# Designing a nanobody against dTDP-4-keto-6-deoxy-D-glucose epimerase

Our target was dTDP-4-keto-6-deoxy-D-glucose epimerase from Oscillospiraceae.

Target sequence: MIRPFSFAPAGLAGAYRIRPQRFSDGRGCLCKDYSREIFREAGIDFCPAETFWTESVRGVLRGLHFQRGQDKLVRCVSGRVYDVLADLRPGSATFGRWRAFELSGGSGECLYLPDGVAHGYLALERSVVAYSCGTGYDPAREGGVRWDDPGLAVEWPLEGDARPILSERDRALPGLRELCGGAP

Starting nanobody, numbered sequentially along the chain: EVQVVESGGGLVQPGGSLRLSCAASGFTFTPENEILAWYRQAPGNQHERVAIIIPGGSTFYPDSVKGRFTISRDNAKNTGYLQMNSLKSEDTAVYYCARIYTDDETGIIPRYWGQGTQVTVSS

Folding the sequences together gives this model.
Amino acid sequence: MIRPFSFAPAGLAGAYRIRPQRFSDGRGCLCKDYSREIFREAGIDFCPAETFWTESVRGVLRGLHFQRGQDKLVRCVSGRVYDVLADLRPGSATFGRWRAFELSGGSGECLYLPDGVAHGYLALERSVVAYSCGTGYDPAREGGVRWDDPGLAVEWPLEGDARPILSERDRALPGLRELCGGAP
Amino acid sequence: EVQVVESGGGLVQPGGSLRLSCAASGFTFTPENEILAWYRQAPGNQHERVAIIIPGGSTFYPDSVKGRFTISRDNAKNTGYLQMNSLKSEDTAVYYCARIYTDDETGIIPRYWGQGTQVTVSS
Repeated sequence: MIRPFSFAPAGLAGAYRIRPQRFSDGRGCLCKDYSREIFREAGIDFCPAETFWTESVRGVLRGLHFQRGQDKLVRCVSGRVYDVLADLRPGSATFGRWRAFELSGGSGECLYLPDGVAHGYLALERSVVAYSCGTGYDPAREGGVRWDDPGLAVEWPLEGDARPILSERDRALPGLRELCGGAP
Repeated sequence: EVQVVESGGGLVQPGGSLRLSCAASGFTFTPENEILAWYRQAPGNQHERVAIIIPGGSTFYPDSVKGRFTISRDNAKNTGYLQMNSLKSEDTAVYYCARIYTDDETGIIPRYWGQGTQVTVSS
């Protein structure tokens, strides 16, 4: 069984929800989640320079992160995550807007994020999330917004009053107002 | 204009059941672009989220209602539901439906609430 690549807008300008090309038979499947030519034909000029992945236990929340000048492709390779994109591009018509997606290992579904769209996720079970990034890591260009920023008001599917498991860095991320220079 | 209307509340005895409905008009929500949540508020208390369904269909509940409440949606009717079983007096509250979506064309994530529907659990 063959499933072709498909590209759909992800609700923030320049962001896409991508279903990889998939070939299935009695052994399992082969997923092609990136092709420079196919991406270019879809209008996405993405040239990955670096890849990495994270493993998170249930309840871990990572984000919301960006790196200036960097676009990226994100996929849940194993498990299930609630994946959040937030538009932090100054002057964007969608500034302060967010979208959420359930990504799972079985689908191979991906998200493409242009520069200035922040990313994070809540692991709904033990999960591996893979990243392909348009530039290498540069801590001088790194930034982020706190997961619980009241301006974004992201709706996280936490059960009851449970707090997410956060790194020290993610706990210390600024709010959206602080990130924008503290303007009243 | 998008409007959200909750219905299905009423007076019920402890141990009884109710099914709340959350009809939306002015826009058709899809599983891919909607978060549907139910909140409740008793007098003197803050809002408590009692159910949420995320894009993709997964559902989450607090311990206070887990196993008793079931959130669902019928996309053909543009309507969400909250099935409440084994009701207790502490479930007495006004119940609100929140419908949250992202529109590919506008880029704005509106959060829509209705006026609420009263649920009273009393013998």

Every structure and binding change here was predicted by a computational model, and none was measured.

## CDR2 and the surrounding loops

Let's begin in the nanobody's CDR2 with I54M, a mutation that the calculation strongly disfavored. Isoleucine had rested against target Y82, E102 and P157, and with methionine the model could not place the nanobody reliably. Perhaps this patch needed a compact, branched side chain. The starting design remained the running best.

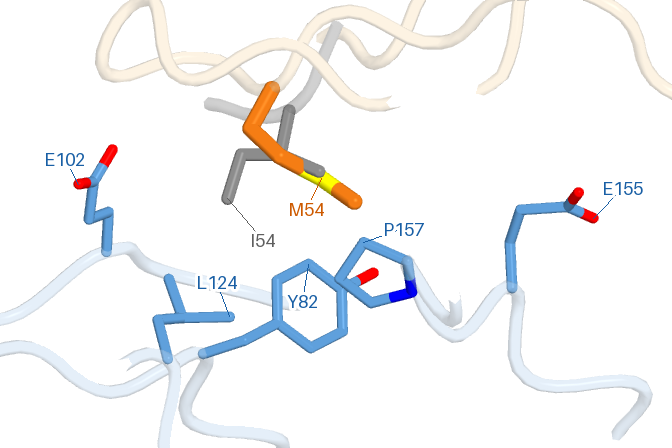
I54M laid onto the earlier pose near target Y82, E102 and P157, with the old side chain gray, the new one orange and target residues blue. Each close-up shows one of several predicted models, with close polar atoms joined by dashes; only those that persist from model to model count as bonds in the text.

P110D, in CDR3, was expected to enhance affinity and became the running best. Neither proline nor aspartate touched the target consistently, so the contacts did not explain the gain. An effect on loop shape or overall charge was possible.

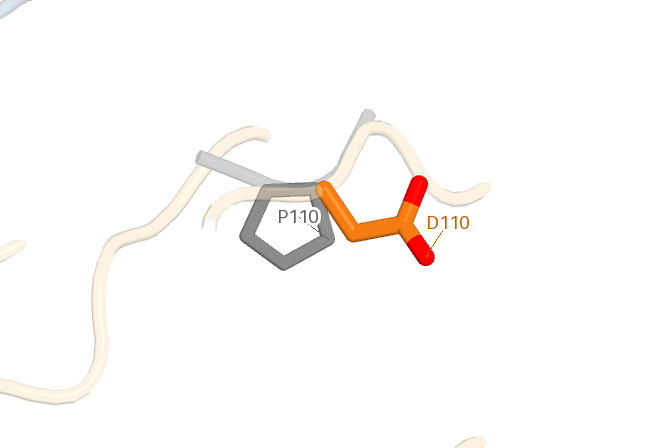
P110D, with no target residue close enough to draw.

With D110 in place, L36M in CDR1 left predicted affinity about the same and was not kept. One hydrophobic side chain replaced another, and neither had a lasting contact with the target.

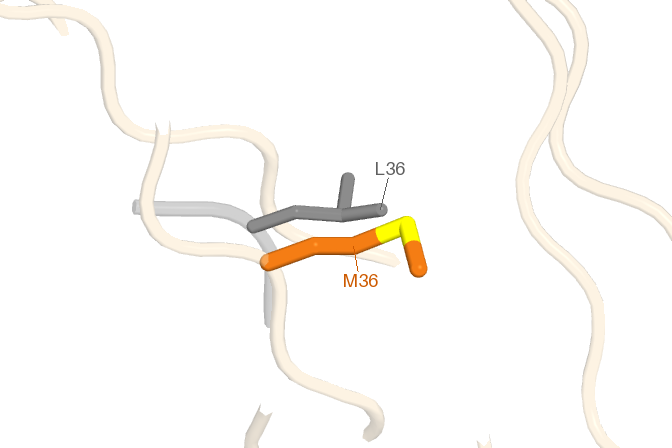
L36M, with no target residue within drawing range.

Back in CDR3, the calculation was indifferent to I108L, so isoleucine stayed. It had only grazed target R97, and leucine gave up that touch at no apparent cost.

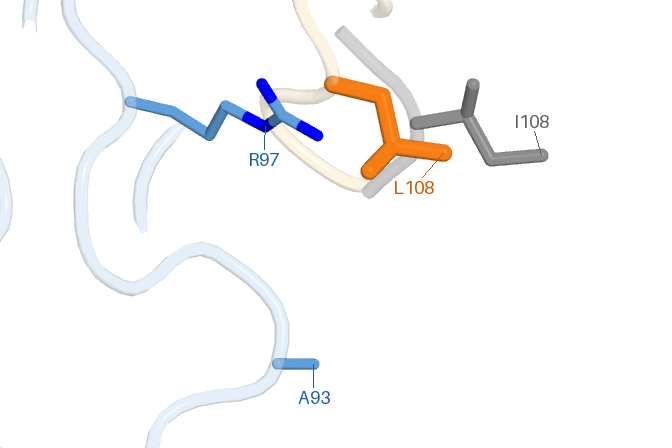
I108L beside target A93 and R97.

E32D, in CDR1, was expected to leave affinity roughly unchanged and was set aside. Glutamate had formed a salt bridge with target R17, whereas the shorter aspartate merely brushed target R17 and R99. That suggested the bridge contributed little.

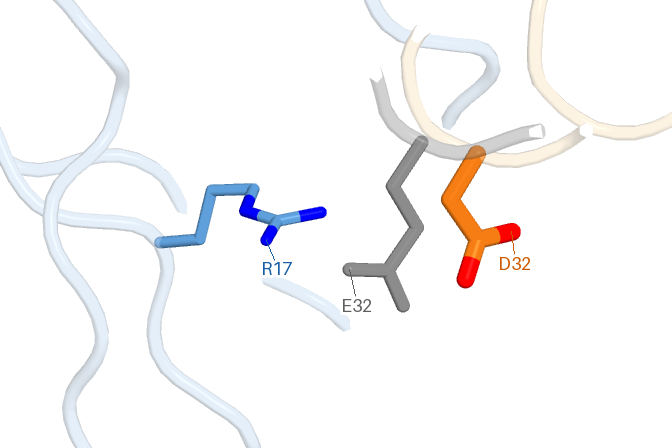
E32D with target R17.

The next design carried G56A in CDR2, was expected to reduce affinity sharply, and was dropped. Glycine had lightly touched target E102. Alanine packed against it, but the backbone hydrogen bond from nanobody Y61 to target E159 disappeared. The added methyl group may have shifted the loop, or resisted a backbone shape that glycine adopts easily.

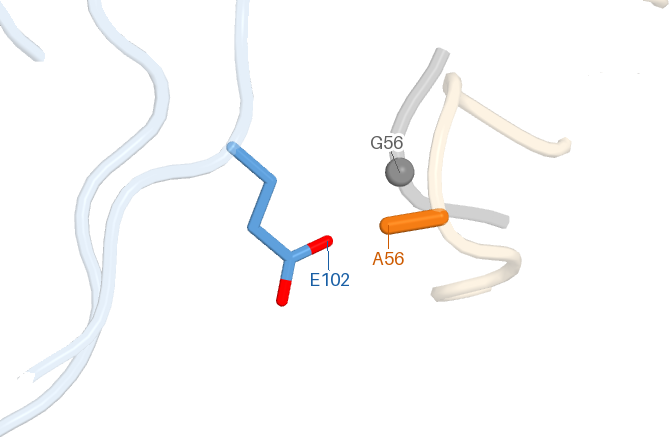
G56A next to target E102.

Returning to CDR1, E32S was neither favored nor disfavored, and glutamate stayed. The salt bridge to target R17 gave way to a backbone hydrogen bond with target R99. As with aspartate, the bridge looked dispensable, as ion pairs exposed to water often are.

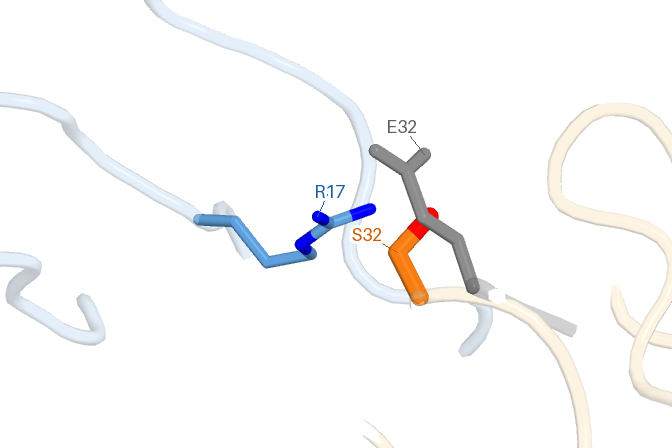
E32S with target R17.

S58P, in CDR2, was heavily disfavored by the calculation and discarded. Serine had hydrogen-bonded to target R80 and E102, while the proline design had no dependable binding pose. Proline lacks both a hydroxyl and a backbone NH, and it constrains the chain, so any of these differences could have mattered.

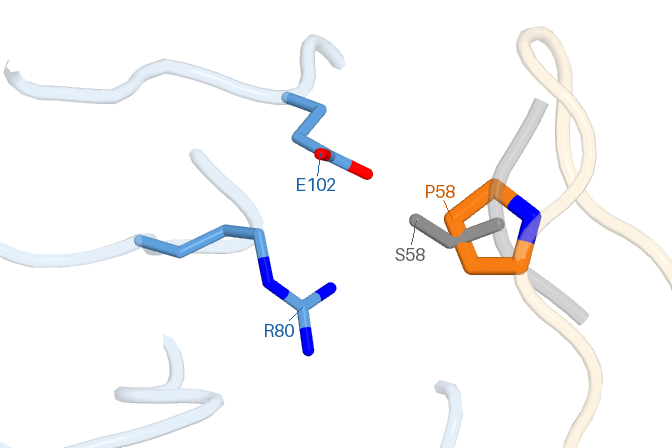
S58P near target R80 and E102.

## Along the target's A153 to G160 loop

What about R111I, in CDR3? Predicted affinity hardly moved, and arginine was retained. It had made a salt bridge with target E155 and a hydrogen bond to the backbone of target A153, while isoleucine held no steady contact. The contacts alone did not explain this tolerance, though the cost of stripping water from arginine might have offset its bonds.

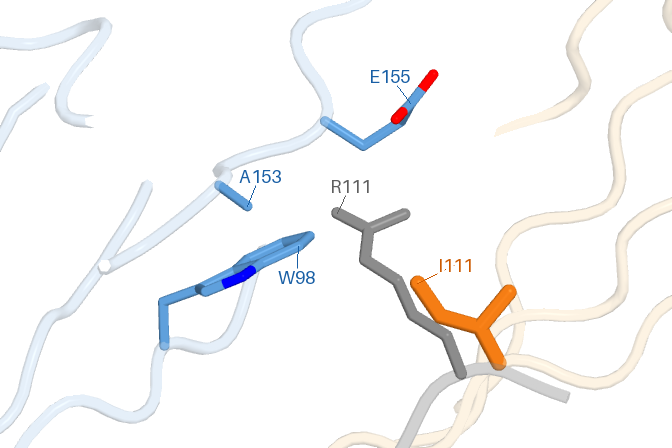
R111I with target W98, A153 and E155.

Y61D, in CDR2, was expected to reduce affinity greatly and was not kept. The backbone hydrogen bond to target E159 was lost, and aspartate only skimmed target G160. How could a side chain affect a backbone bond? The tyrosine ring may have held this segment in position, or the new negative charge may have been repelled by target E159.

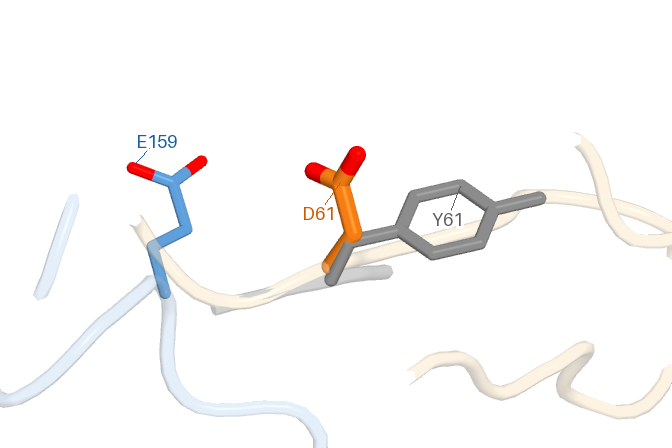
Y61D beside target E159.

## Around the target's R97 to E102 strand

In CDR3, I108M made no appreciable difference to the calculation, and the running best stood. Methionine packed against target R97, which isoleucine had only grazed. So closer packing here brought no evident benefit.

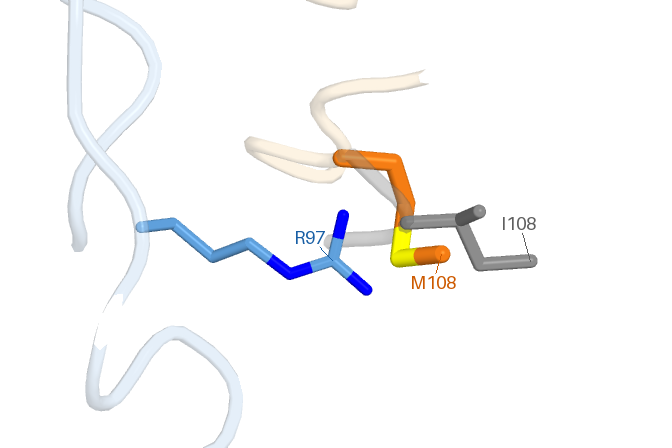
I108M with target R97.

The calculation disfavored T102I, also in CDR3, so threonine stayed. Both side chains lay against target R99, leaving no obvious explanation in the contacts. Isoleucine keeps threonine's branch near the backbone but adds bulk and lacks the hydroxyl, which may have made it a poorer fit.

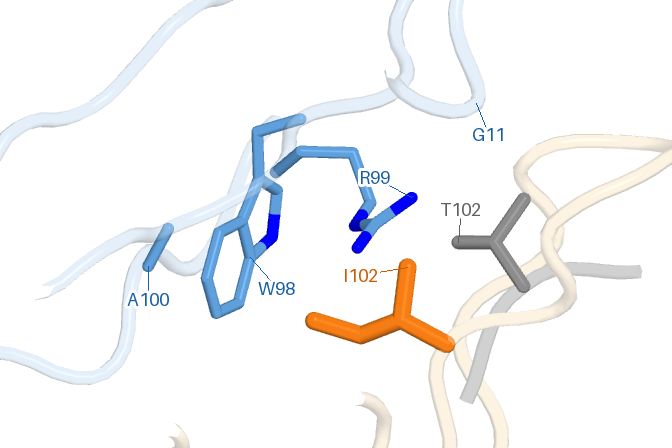
Nanobody T102I among target G11, W98, R99 and A100.

I108T was favored by the calculation and joined P110D in the running best. Threonine made only glancing contact with target G11 and R97, too little to account clearly for the gain. Since leucine and methionine had both been neutral, a smaller, more polar residue may have suited this lightly engaged position.

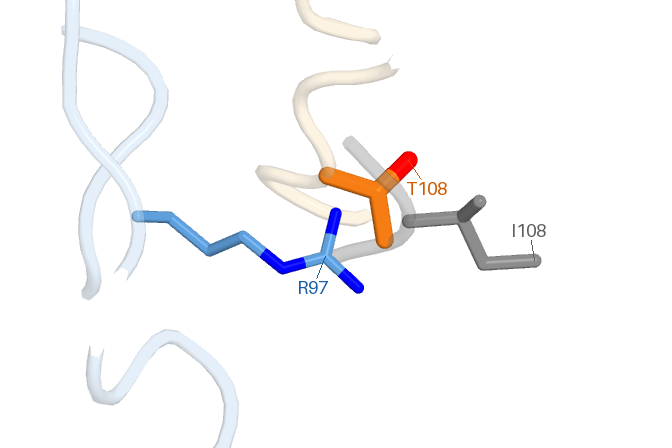
I108T beside target R97.

Next door, I109Q was expected to have little effect on affinity and was not carried forward. Isoleucine had packed against target R97 and W98. Glutamine still lay against W98 and added hydrogen bonding to it, including to its backbone. Those bonds may simply have repaid the lost packing and the cost of taking an amide out of water.

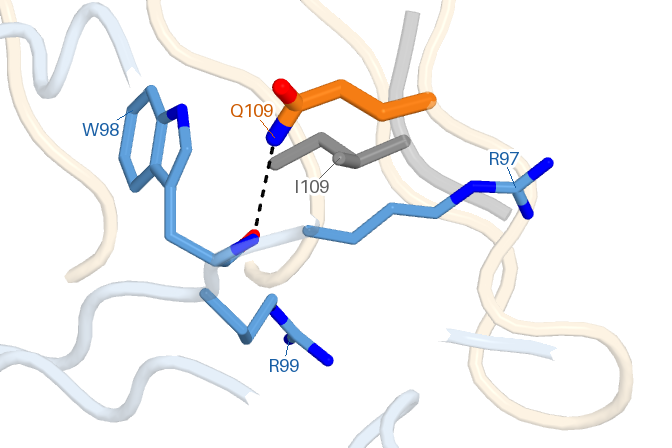
I109Q with target R97, W98 and R99.

Then came T102M, which was expected to enhance affinity and was added to the running best. Where threonine had packed only against target R99, methionine lay across target W98, R99 and A100. Compare that with isoleucine at the same position: hydrophobicity alone had not helped, so the reach and flexibility of an unbranched chain probably mattered.

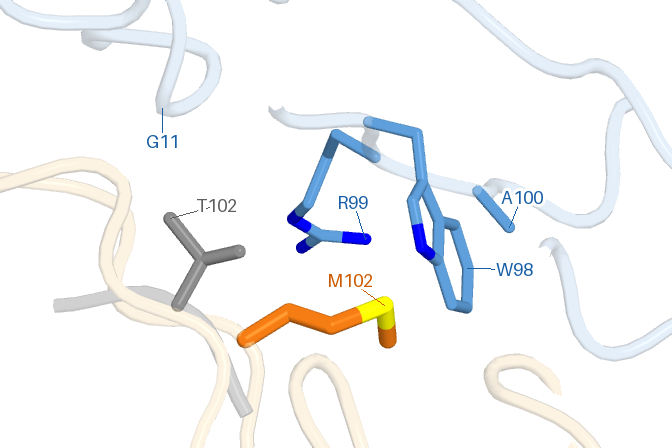
Nanobody T102M among target G11, W98, R99 and A100.

Over in CDR2, S58R was strongly disfavored and left the running best unchanged. Serine's hydrogen bonds to target R80 and E102 vanished, and arginine pressed its positive charge close to that of R80. Nanobody I54 also lost its packing against target E102. Repulsion and crowding were plausible causes, and together with proline, this pointed to a need for a small hydrogen-bonding residue.

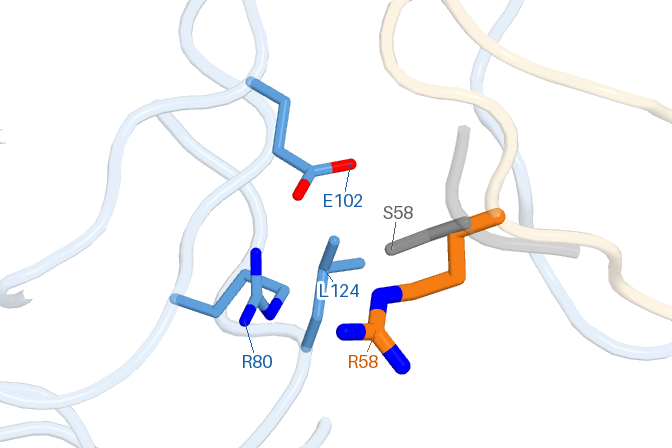
S58R near target R80, E102 and L124.

D104I, in CDR3, was expected to reduce affinity and was not adopted. Aspartate had formed salt bridges with target R17 and R99 and a backbone-to-backbone hydrogen bond with target G11. Isoleucine rested on target P9 instead.

The effects spread. Nanobody E32 and G107 lost their backbone hydrogen bonds to target R99 and G11, respectively, and nanobody I109 came off target R97, although nanobody N33 gained a hydrogen bond to target R99. The aspartate seemed to have anchored the loop at this basic patch.

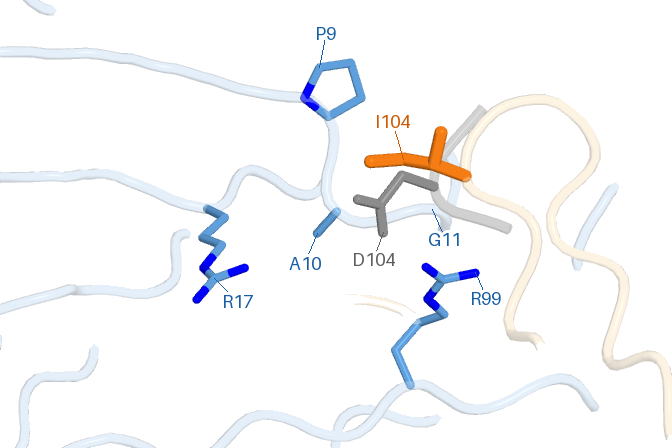
D104I with target P9, G11, R17 and R99.

## The interface as a whole

The best design overall carried T102M/I108T/P110D, and the calculation strongly favored it over the start, with a confidently predicted interface.

Final sequence: EVQVVESGGGLVQPGGSLRLSCAASGFTFTPENEILAWYRQAPGNQHERVAIIIPGGSTFYPDSVKGRFTISRDNAKNTGYLQMNSLKSEDTAVYYCARIYMDDETGTIDRYWGQGTQVTVSS

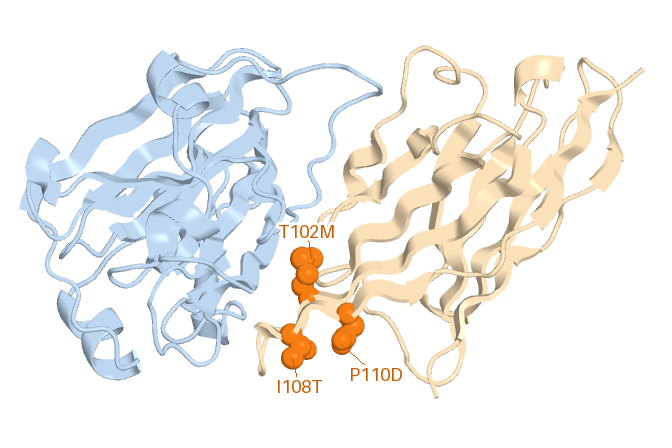
The final complex, with the target pale blue, the nanobody pale orange and the T102M/I108T/P110D side chains as orange spheres.

So what did this target want from a binder? In CDR2, the predictions favored keeping what was there: branched I54 against target Y82, E102 and P157, glycine at 56, small polar S58 bonded to target R80 and E102, and Y61 with its backbone bond to target E159.

In CDR3, they favored a long, flexible hydrophobic residue at 102 across target W98 to A100, and aspartate at 104 facing target R17 and R99. They also preferred threonine at 108 and aspartate at 110, for less clear reasons. Nanobody positions 32, 36, 109 and 111 tolerated the mutations tried.

Nanobody I35, Y39, R49 and I100 met target E155, nanobody I52 and F60 covered target P157, and nanobody K66 paired with target E159. These positions were never mutated, so their importance went untested.

Finally, the predictions argued against methionine at nanobody position 54, even an added methyl at 56, proline or arginine at 58, aspartate at 61, and isoleucine at 102 or 104. They favored a binder that preserved the close fit of CDR2 and found its gains in CDR3.